Scientist: The target is a DUF1652 domain-containing protein from Stutzerimonas: MPITFKMASAIVETAFTPLSCRCSHDLSSARIRIYDAATGEPRLLVAGIQMSGFGTAKAVSKLIGELRHELTVVSLYTSLHQPSRLNSD

The starting nanobody, numbered sequentially like the target, is: QVQLAESGGGLVQAGGSLRLSCAASGRTDSISFMGWFRQAPGKERDFVAGISLRKGWLYYADSVKGRFTITRDNYKNTLYLQMDSLKPEDTAVYYCKGVVRNPETGGESDVWGQGTLVTVSS

This is the structural model for those sequences.
């Protein structure tokens, strides 16, 4: 059940309300930006997403789940807080 | 055990380019994320760019999008940050961070390099 990138993007872009979401792509990969619409504050900006993740409704559902997980853990990747303070004996 | 070593910092004029390297050693197969942060004088350490090693997804701060590029050499376990169109506002100490998974507990912890200074003059 293939779908277009435009259709897939529309589904993804509505999946994060009240946050705003924009999908785009270049020749080889996709980029997704999730942000707070009221302040413009970025919450997640990822690139290098395989285009196959936008090809079917099943792939889009999996991608949304992965993005929601990344939203919950993005602070671990981008955090100023160092867990080593809590682990430093 | 994972250690990170940064290199490539220096003095450059505005509009110029630099390439930073972060070499990982030790149990590098346990690294789930590698990234760059920077700290300007009097400011907090801010995220710049990074890569999820599980998914291959690239993460960029809005302030550097289009000017900085992350690449990786899997053979050398080295993360590169290509910095183009440098501005005086990019002046900072740049730190490499790795997020390391402990296979026995499943817990994750941060490992940091010592930092490399980038100075961009006008």

Colleague: All structures and outcomes here come from comparing computed models, not from measurements.

Scientist: Does mutating the binder's Tyr59 to His and Lys97 to Met raise, lower or preserve binding?

Colleague: It lowers predicted binding. CDR2 gets a smaller ring and CDR3 loses a charge, but neither this candidate nor the start docks reliably, so contacts can't explain why.

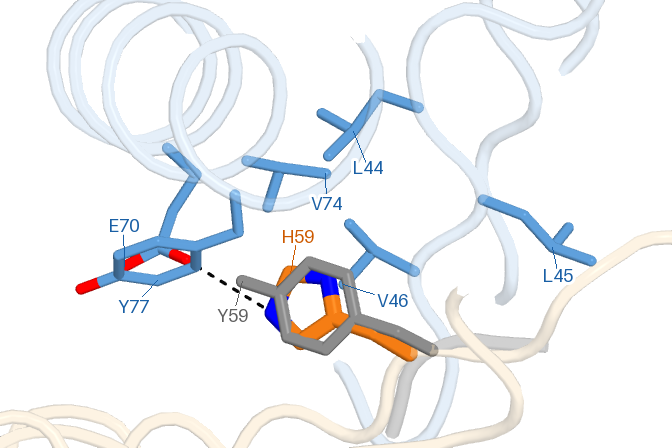
Tyr59 to His near target Val46 and Glu70, with the old side chain gray, the new orange and target residues blue. Here and below, any dashes link polar atoms that lie close in one sampled model; the text counts only contacts that most of the models share.

Scientist: Would Lys55 to Glu with Asp110 to Trp hurt how the binder sticks?

Colleague: Yes, it's predicted to hurt. Reversing a CDR2 charge and adding a bulky CDR3 ring leaves the placement uncertain. The start remains the current lead.

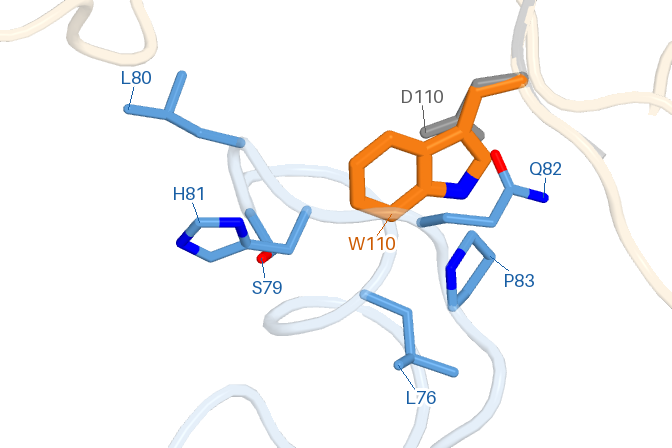
Asp110 to Trp near target Leu76, Leu80 and His81.

Scientist: How would Ser32 to Phe and Leu58 to Met change engagement?

Colleague: They strengthen modelled engagement, and this becomes the current lead. A defined pose appears: Phe32 in CDR1 rests against target Tyr77, while Met58 in CDR2 touches target Ala47 and hydrogen-bonds to that strand, backbone to backbone. Either mutation could be responsible.

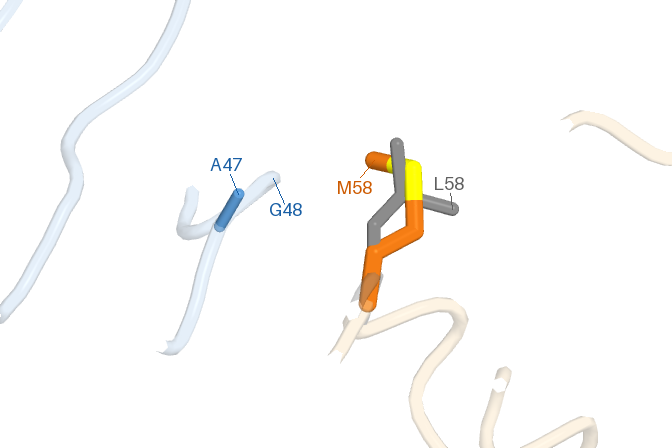
Leu58 to Met beside target Ala47 and Gly48.

Scientist: Do Gly56 to Lys and Met58 to Leu strengthen or weaken the complex?

Colleague: They weaken it in the prediction. Gly56 has no consistent target partner, but Met58 holds target Ala47, and with both changed the pose becomes uncertain. CDR2 may need glycine's flexibility, methionine's shape or both.

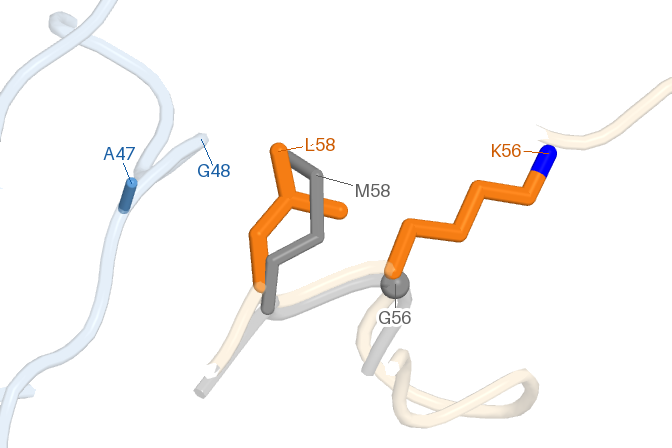
Gly56 to Lys and Met58 to Leu near target Ala47 and Gly48.

Scientist: What happens to binding with Lys55 to Ser and Met58 to Asp?

Colleague: Predicted binding falls sharply. Lys55 lies against target Glu66 and Glu70, forming a salt bridge with the former. Serine lacks that reach and charge, and aspartate probably suits target Ala47 poorly. No reliable pose remains.

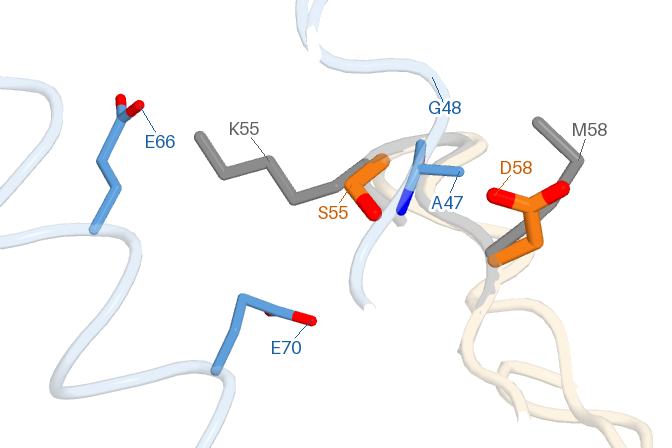
Lys55 to Ser and Met58 to Asp, overlaid on the earlier pose near target Ala47, Glu66 and Glu70.

Scientist: Would Phe32 to Val and Arg54 to Glu hurt?

Colleague: No, they should help a great deal, and both carry forward. The smaller Val32 still touches target Tyr77. In CDR2, Arg54 gives up a hydrogen bond to target His69 and a salt bridge to target Glu70, and Glu54 puts a like charge near that glutamate. That looks unfavorable, so the contacts don't explain the gain.

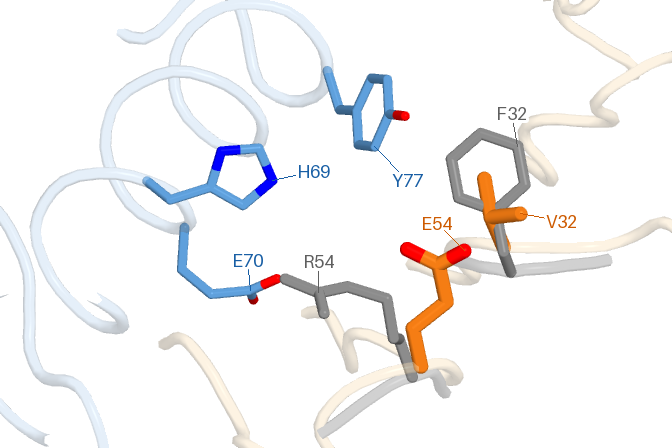
Phe32 to Val and Arg54 to Glu with target His69, Glu70 and Tyr77.

Scientist: How would Trp57 to Tyr and Glu108 to Tyr alter engagement?

Colleague: They greatly weaken computed engagement. Trp57 in CDR2 spans target Val46, Ile49, Leu63, Glu66, Leu67 and Glu70. Tyrosine hydrogen-bonds to target Glu66 but misses both leucines, suggesting it is too small. In CDR3, position 108 trades its hydrogen bond with target Tyr77 for contact with target Leu76. The binder shifts, and its Tyr60 loses backbone pairing with target Leu45.

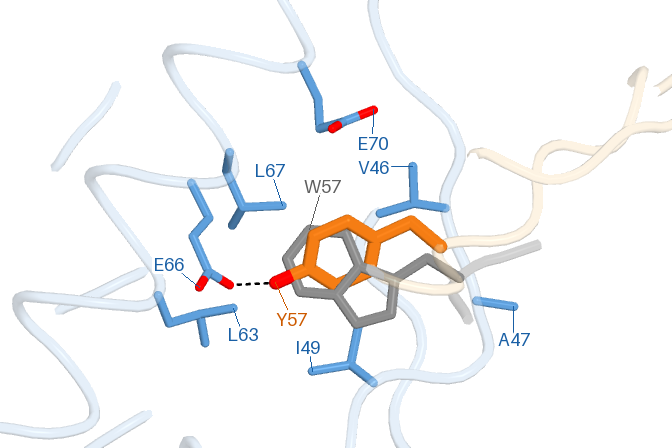
Trp57 to Tyr among target Val46, Ile49, Leu63 and Leu67.

Scientist: Is the complex stronger or weaker with Lys55 to Tyr and Met58 to Tyr?

Colleague: Much weaker, as modelled, with no dependable pose. Tyrosine cannot replace the salt bridge to target Glu66, and a ring at 58 may crowd the pairing with target Ala47.

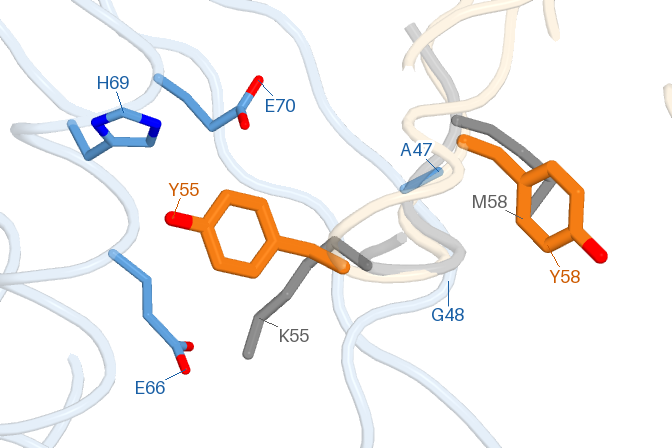
Lys55 to Tyr and Met58 to Tyr near target Ala47, Glu66 and Glu70.

Scientist: Do Val32 to Ser and Trp57 to Gln raise or lower binding?

Colleague: They lower predicted binding steeply, and the docking becomes uncertain. Polar side chains replace valine against target Tyr77 and tryptophan between the target's strand and helix, probably sacrificing hydrophobic burial.

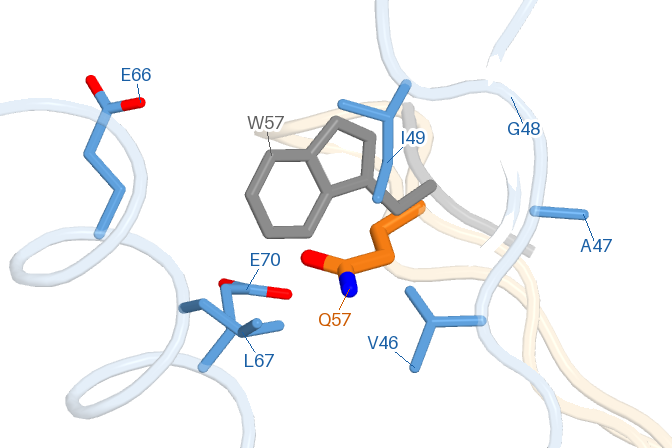
Trp57 to Gln, overlaid on the earlier pose near target Val46, Ile49 and Leu67.

Scientist: Would Ser52 to Arg and Lys97 to His hurt the binder's hold?

Colleague: Yes, they're predicted to hurt badly. Ser52 in CDR2 hydrogen-bonds to target Glu70. Arginine makes a salt bridge instead, but binder Lys55 no longer lies against target Glu66 and Glu70. His97 only grazes target Tyr77, whose backbone lysine hydrogen-bonds to. A new salt bridge apparently needn't repay the losses around it.

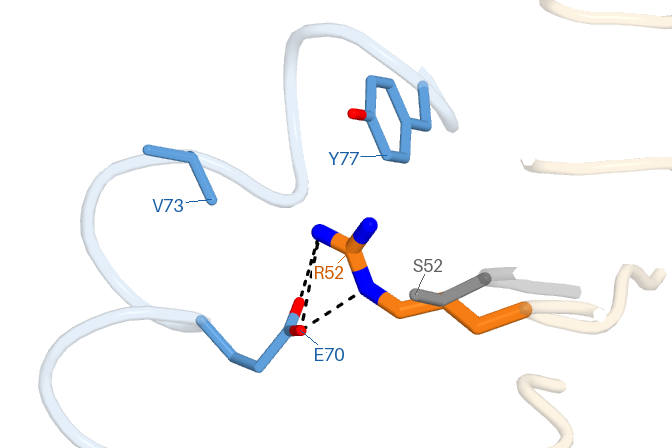
Ser52 to Arg with target Glu70, Val73 and Tyr77.

Scientist: How does engagement respond to Arg101 to His and Glu108 to Leu?

Colleague: It weakens greatly in the model. Position 101 in CDR3 loses only a faint touch on target Tyr77, while Leu108 cannot hydrogen-bond to that tyrosine and meets target Leu76 instead. The pose moves, breaking the links from binder Ser52 and Lys55 to target Glu70 and Glu66, which may be the larger cost.

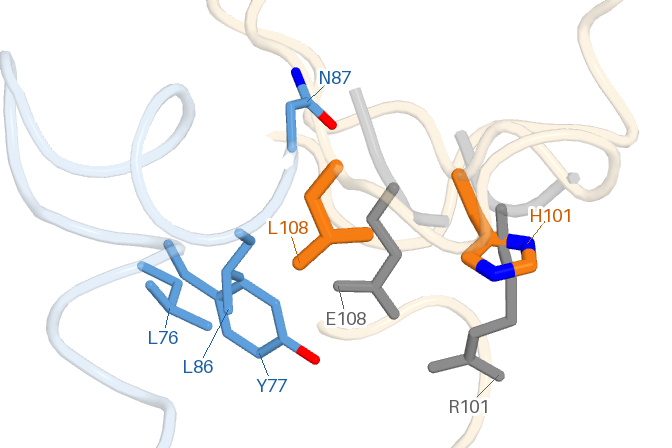
Arg101 to His and Glu108 to Leu near target Leu76 and Tyr77.

Scientist: Do Phe33 to Lys and Val99 to Tyr strengthen or weaken the complex?

Colleague: They're expected to weaken it severely. Phe33 in CDR1 covers target Val74 and Tyr77, and Val99 in CDR3 also meets that tyrosine. In a shifted pose, Lys33 pairs with target Glu70 and touches target Val73, while Tyr99 finds no stable partner. The original nonpolar packing seems worth more.

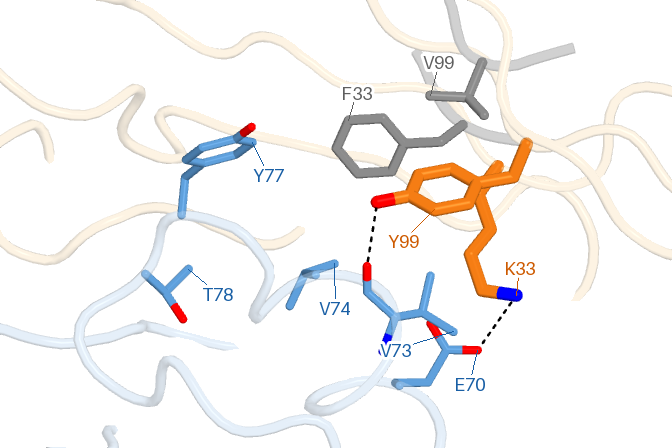
Phe33 to Lys and Val99 to Tyr near target Glu70, Val74 and Tyr77.

Scientist: Where does binding go with Met58 to Lys and Glu108 to Val?

Colleague: Far down, by prediction. Lys58 keeps both contacts with target Ala47, but Val108 loses target Tyr77 and merely brushes target Gln82. The lost hydrogen bond is a plausible cause, though the new charge at 58 could contribute.

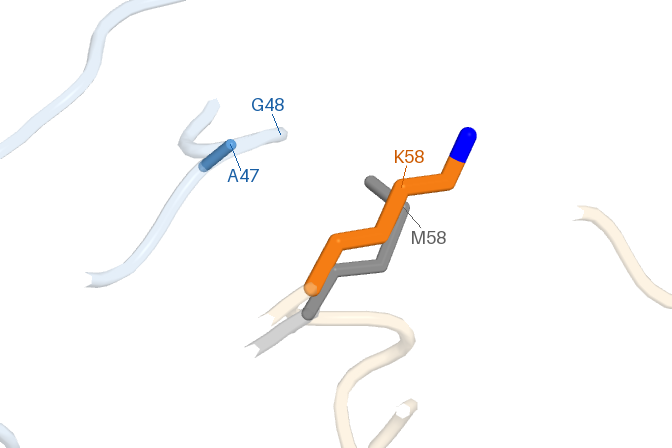
Met58 to Lys beside target Ala47 and Gly48.

Scientist: Would Tyr59 to Met and Arg101 to Lys hurt?

Colleague: No, they should help, and this candidate becomes the current lead. Tyr59 touches target Leu44, Val46 and Val74 and hydrogen-bonds to target Glu70. Met59 simply rests on target Val46 and Glu70, and Lys101 makes no lasting contact. Binder Val32 and Phe33 leave target Tyr77, Phe33 gains target Val73, and framework Phe37 and Phe47 reach target Val74. Slimmer methionine may allow this repacking, but neither mutation is tested alone.

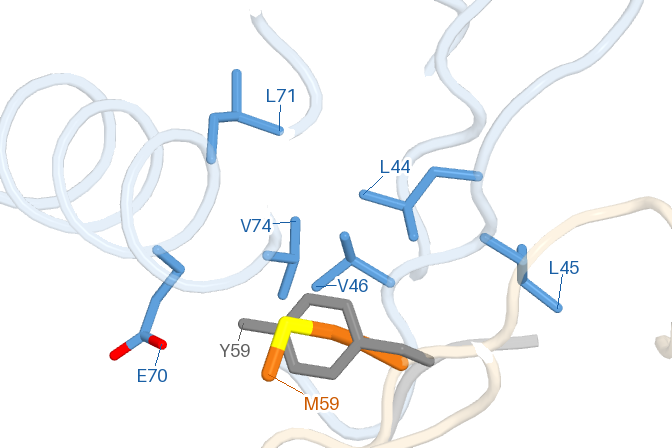
Tyr59 to Met among target Leu44, Val46, Glu70 and Val74.

Scientist: How would Ser52 to Asp and Lys97 to Trp change engagement?

Colleague: They sharply weaken predicted engagement, leaving no trustworthy pose. Aspartate would probably repel target Glu70, serine's hydrogen-bond partner. Bulky tryptophan may not fit where Lys97 now bonds to the backbone of target Val73.

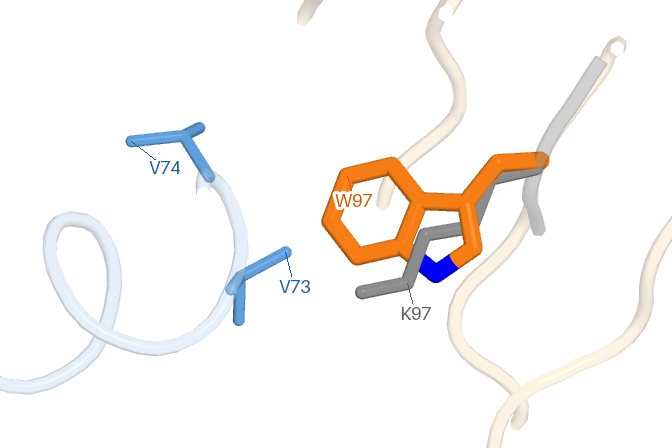
Lys97 to Trp, overlaid on the earlier pose beside target Val73 and Val74.

Scientist: Do Phe33 to Leu and Glu108 to Gly tighten or loosen the complex?

Colleague: They loosen the modelled complex greatly. Leu33 keeps target Val73 but misses target Val74, which binder Phe37 also loses. Glycine removes the hydrogen bond Glu108 now makes to target His69. Both positions may need their reach.

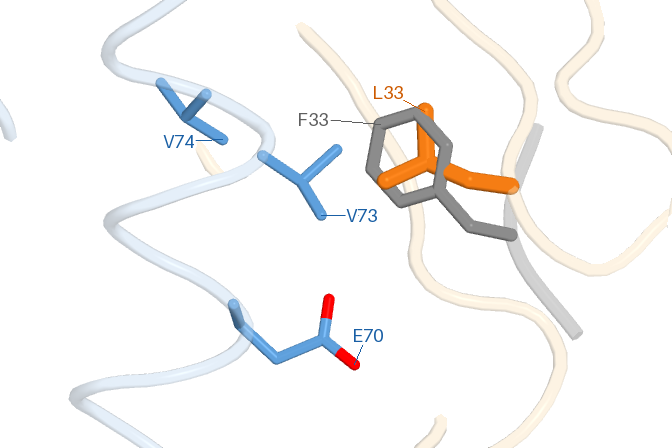
Phe33 to Leu near target Glu70, Val73 and Val74.

Scientist: Do Gly56 to Ile and Met58 to Leu raise, lower or preserve binding?

Colleague: They lower predicted binding by a wide margin. Position 56 still skims target Ala47 and Gly48, and Leu58 keeps the backbone bond to that alanine, so the contacts leave this unexplained.

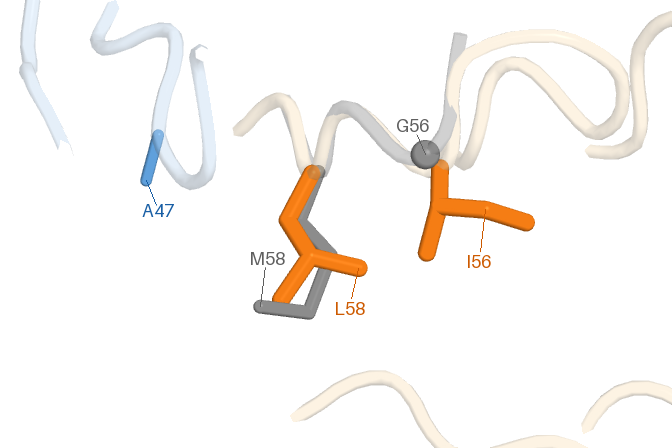
Gly56 to Ile and Met58 to Leu beside target Ala47.

Scientist: Which design comes out best overall?

Colleague: The current lead, carrying Ser32 to Val, Arg54 to Glu, Leu58 to Met, Tyr59 to Met and Arg101 to Lys. It has a confidently modelled interface and far better predicted binding than the start: QVQLAESGGGLVQAGGSLRLSCAASGRTDSIVFMGWFRQAPGKERDFVAGISLEKGWMMYADSVKGRFTITRDNYKNTLYLQMDSLKPEDTAVYYCKGVVKNPETGGESDVWGQGTLVTVSS

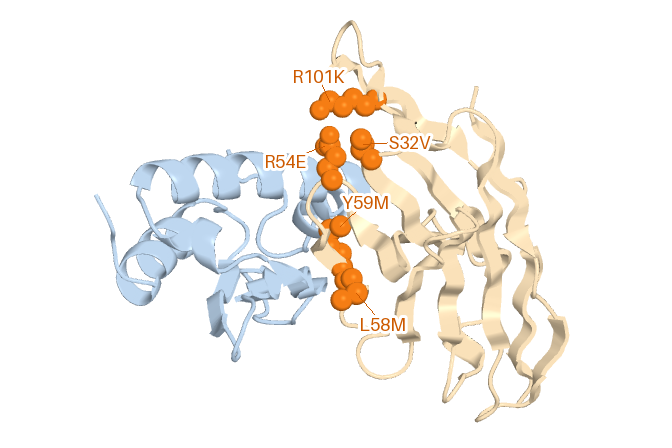
The final complex, with the target pale blue, the binder pale orange and mutated side chains as orange spheres.

Scientist: What does this target want from a binder?

Colleague: The predictions favor a large aromatic, Trp57, between the target's strand and helix, with flexible Met59 nearby and Phe33, Phe37 and Phe47 around target Val74. Binder Met58, Tyr60 and Asp62 pair their backbones with target Ala47, Leu45 and Arg43, and Asp62 adds a salt bridge to target Arg33.

Along the helix, they favor small, polar Ser52 and positive Lys55 at target Glu70, a long donor like Lys97 at target Val73's backbone, and an acceptor like Glu108 at target His69.

Since the mutations come in pairs, individual preferences are inferences. Still, the predictions argue against shrinking Trp57 or Phe33, enlarging Gly56, charging position 52, or replacing Lys55, Met58, Lys97 or Glu108.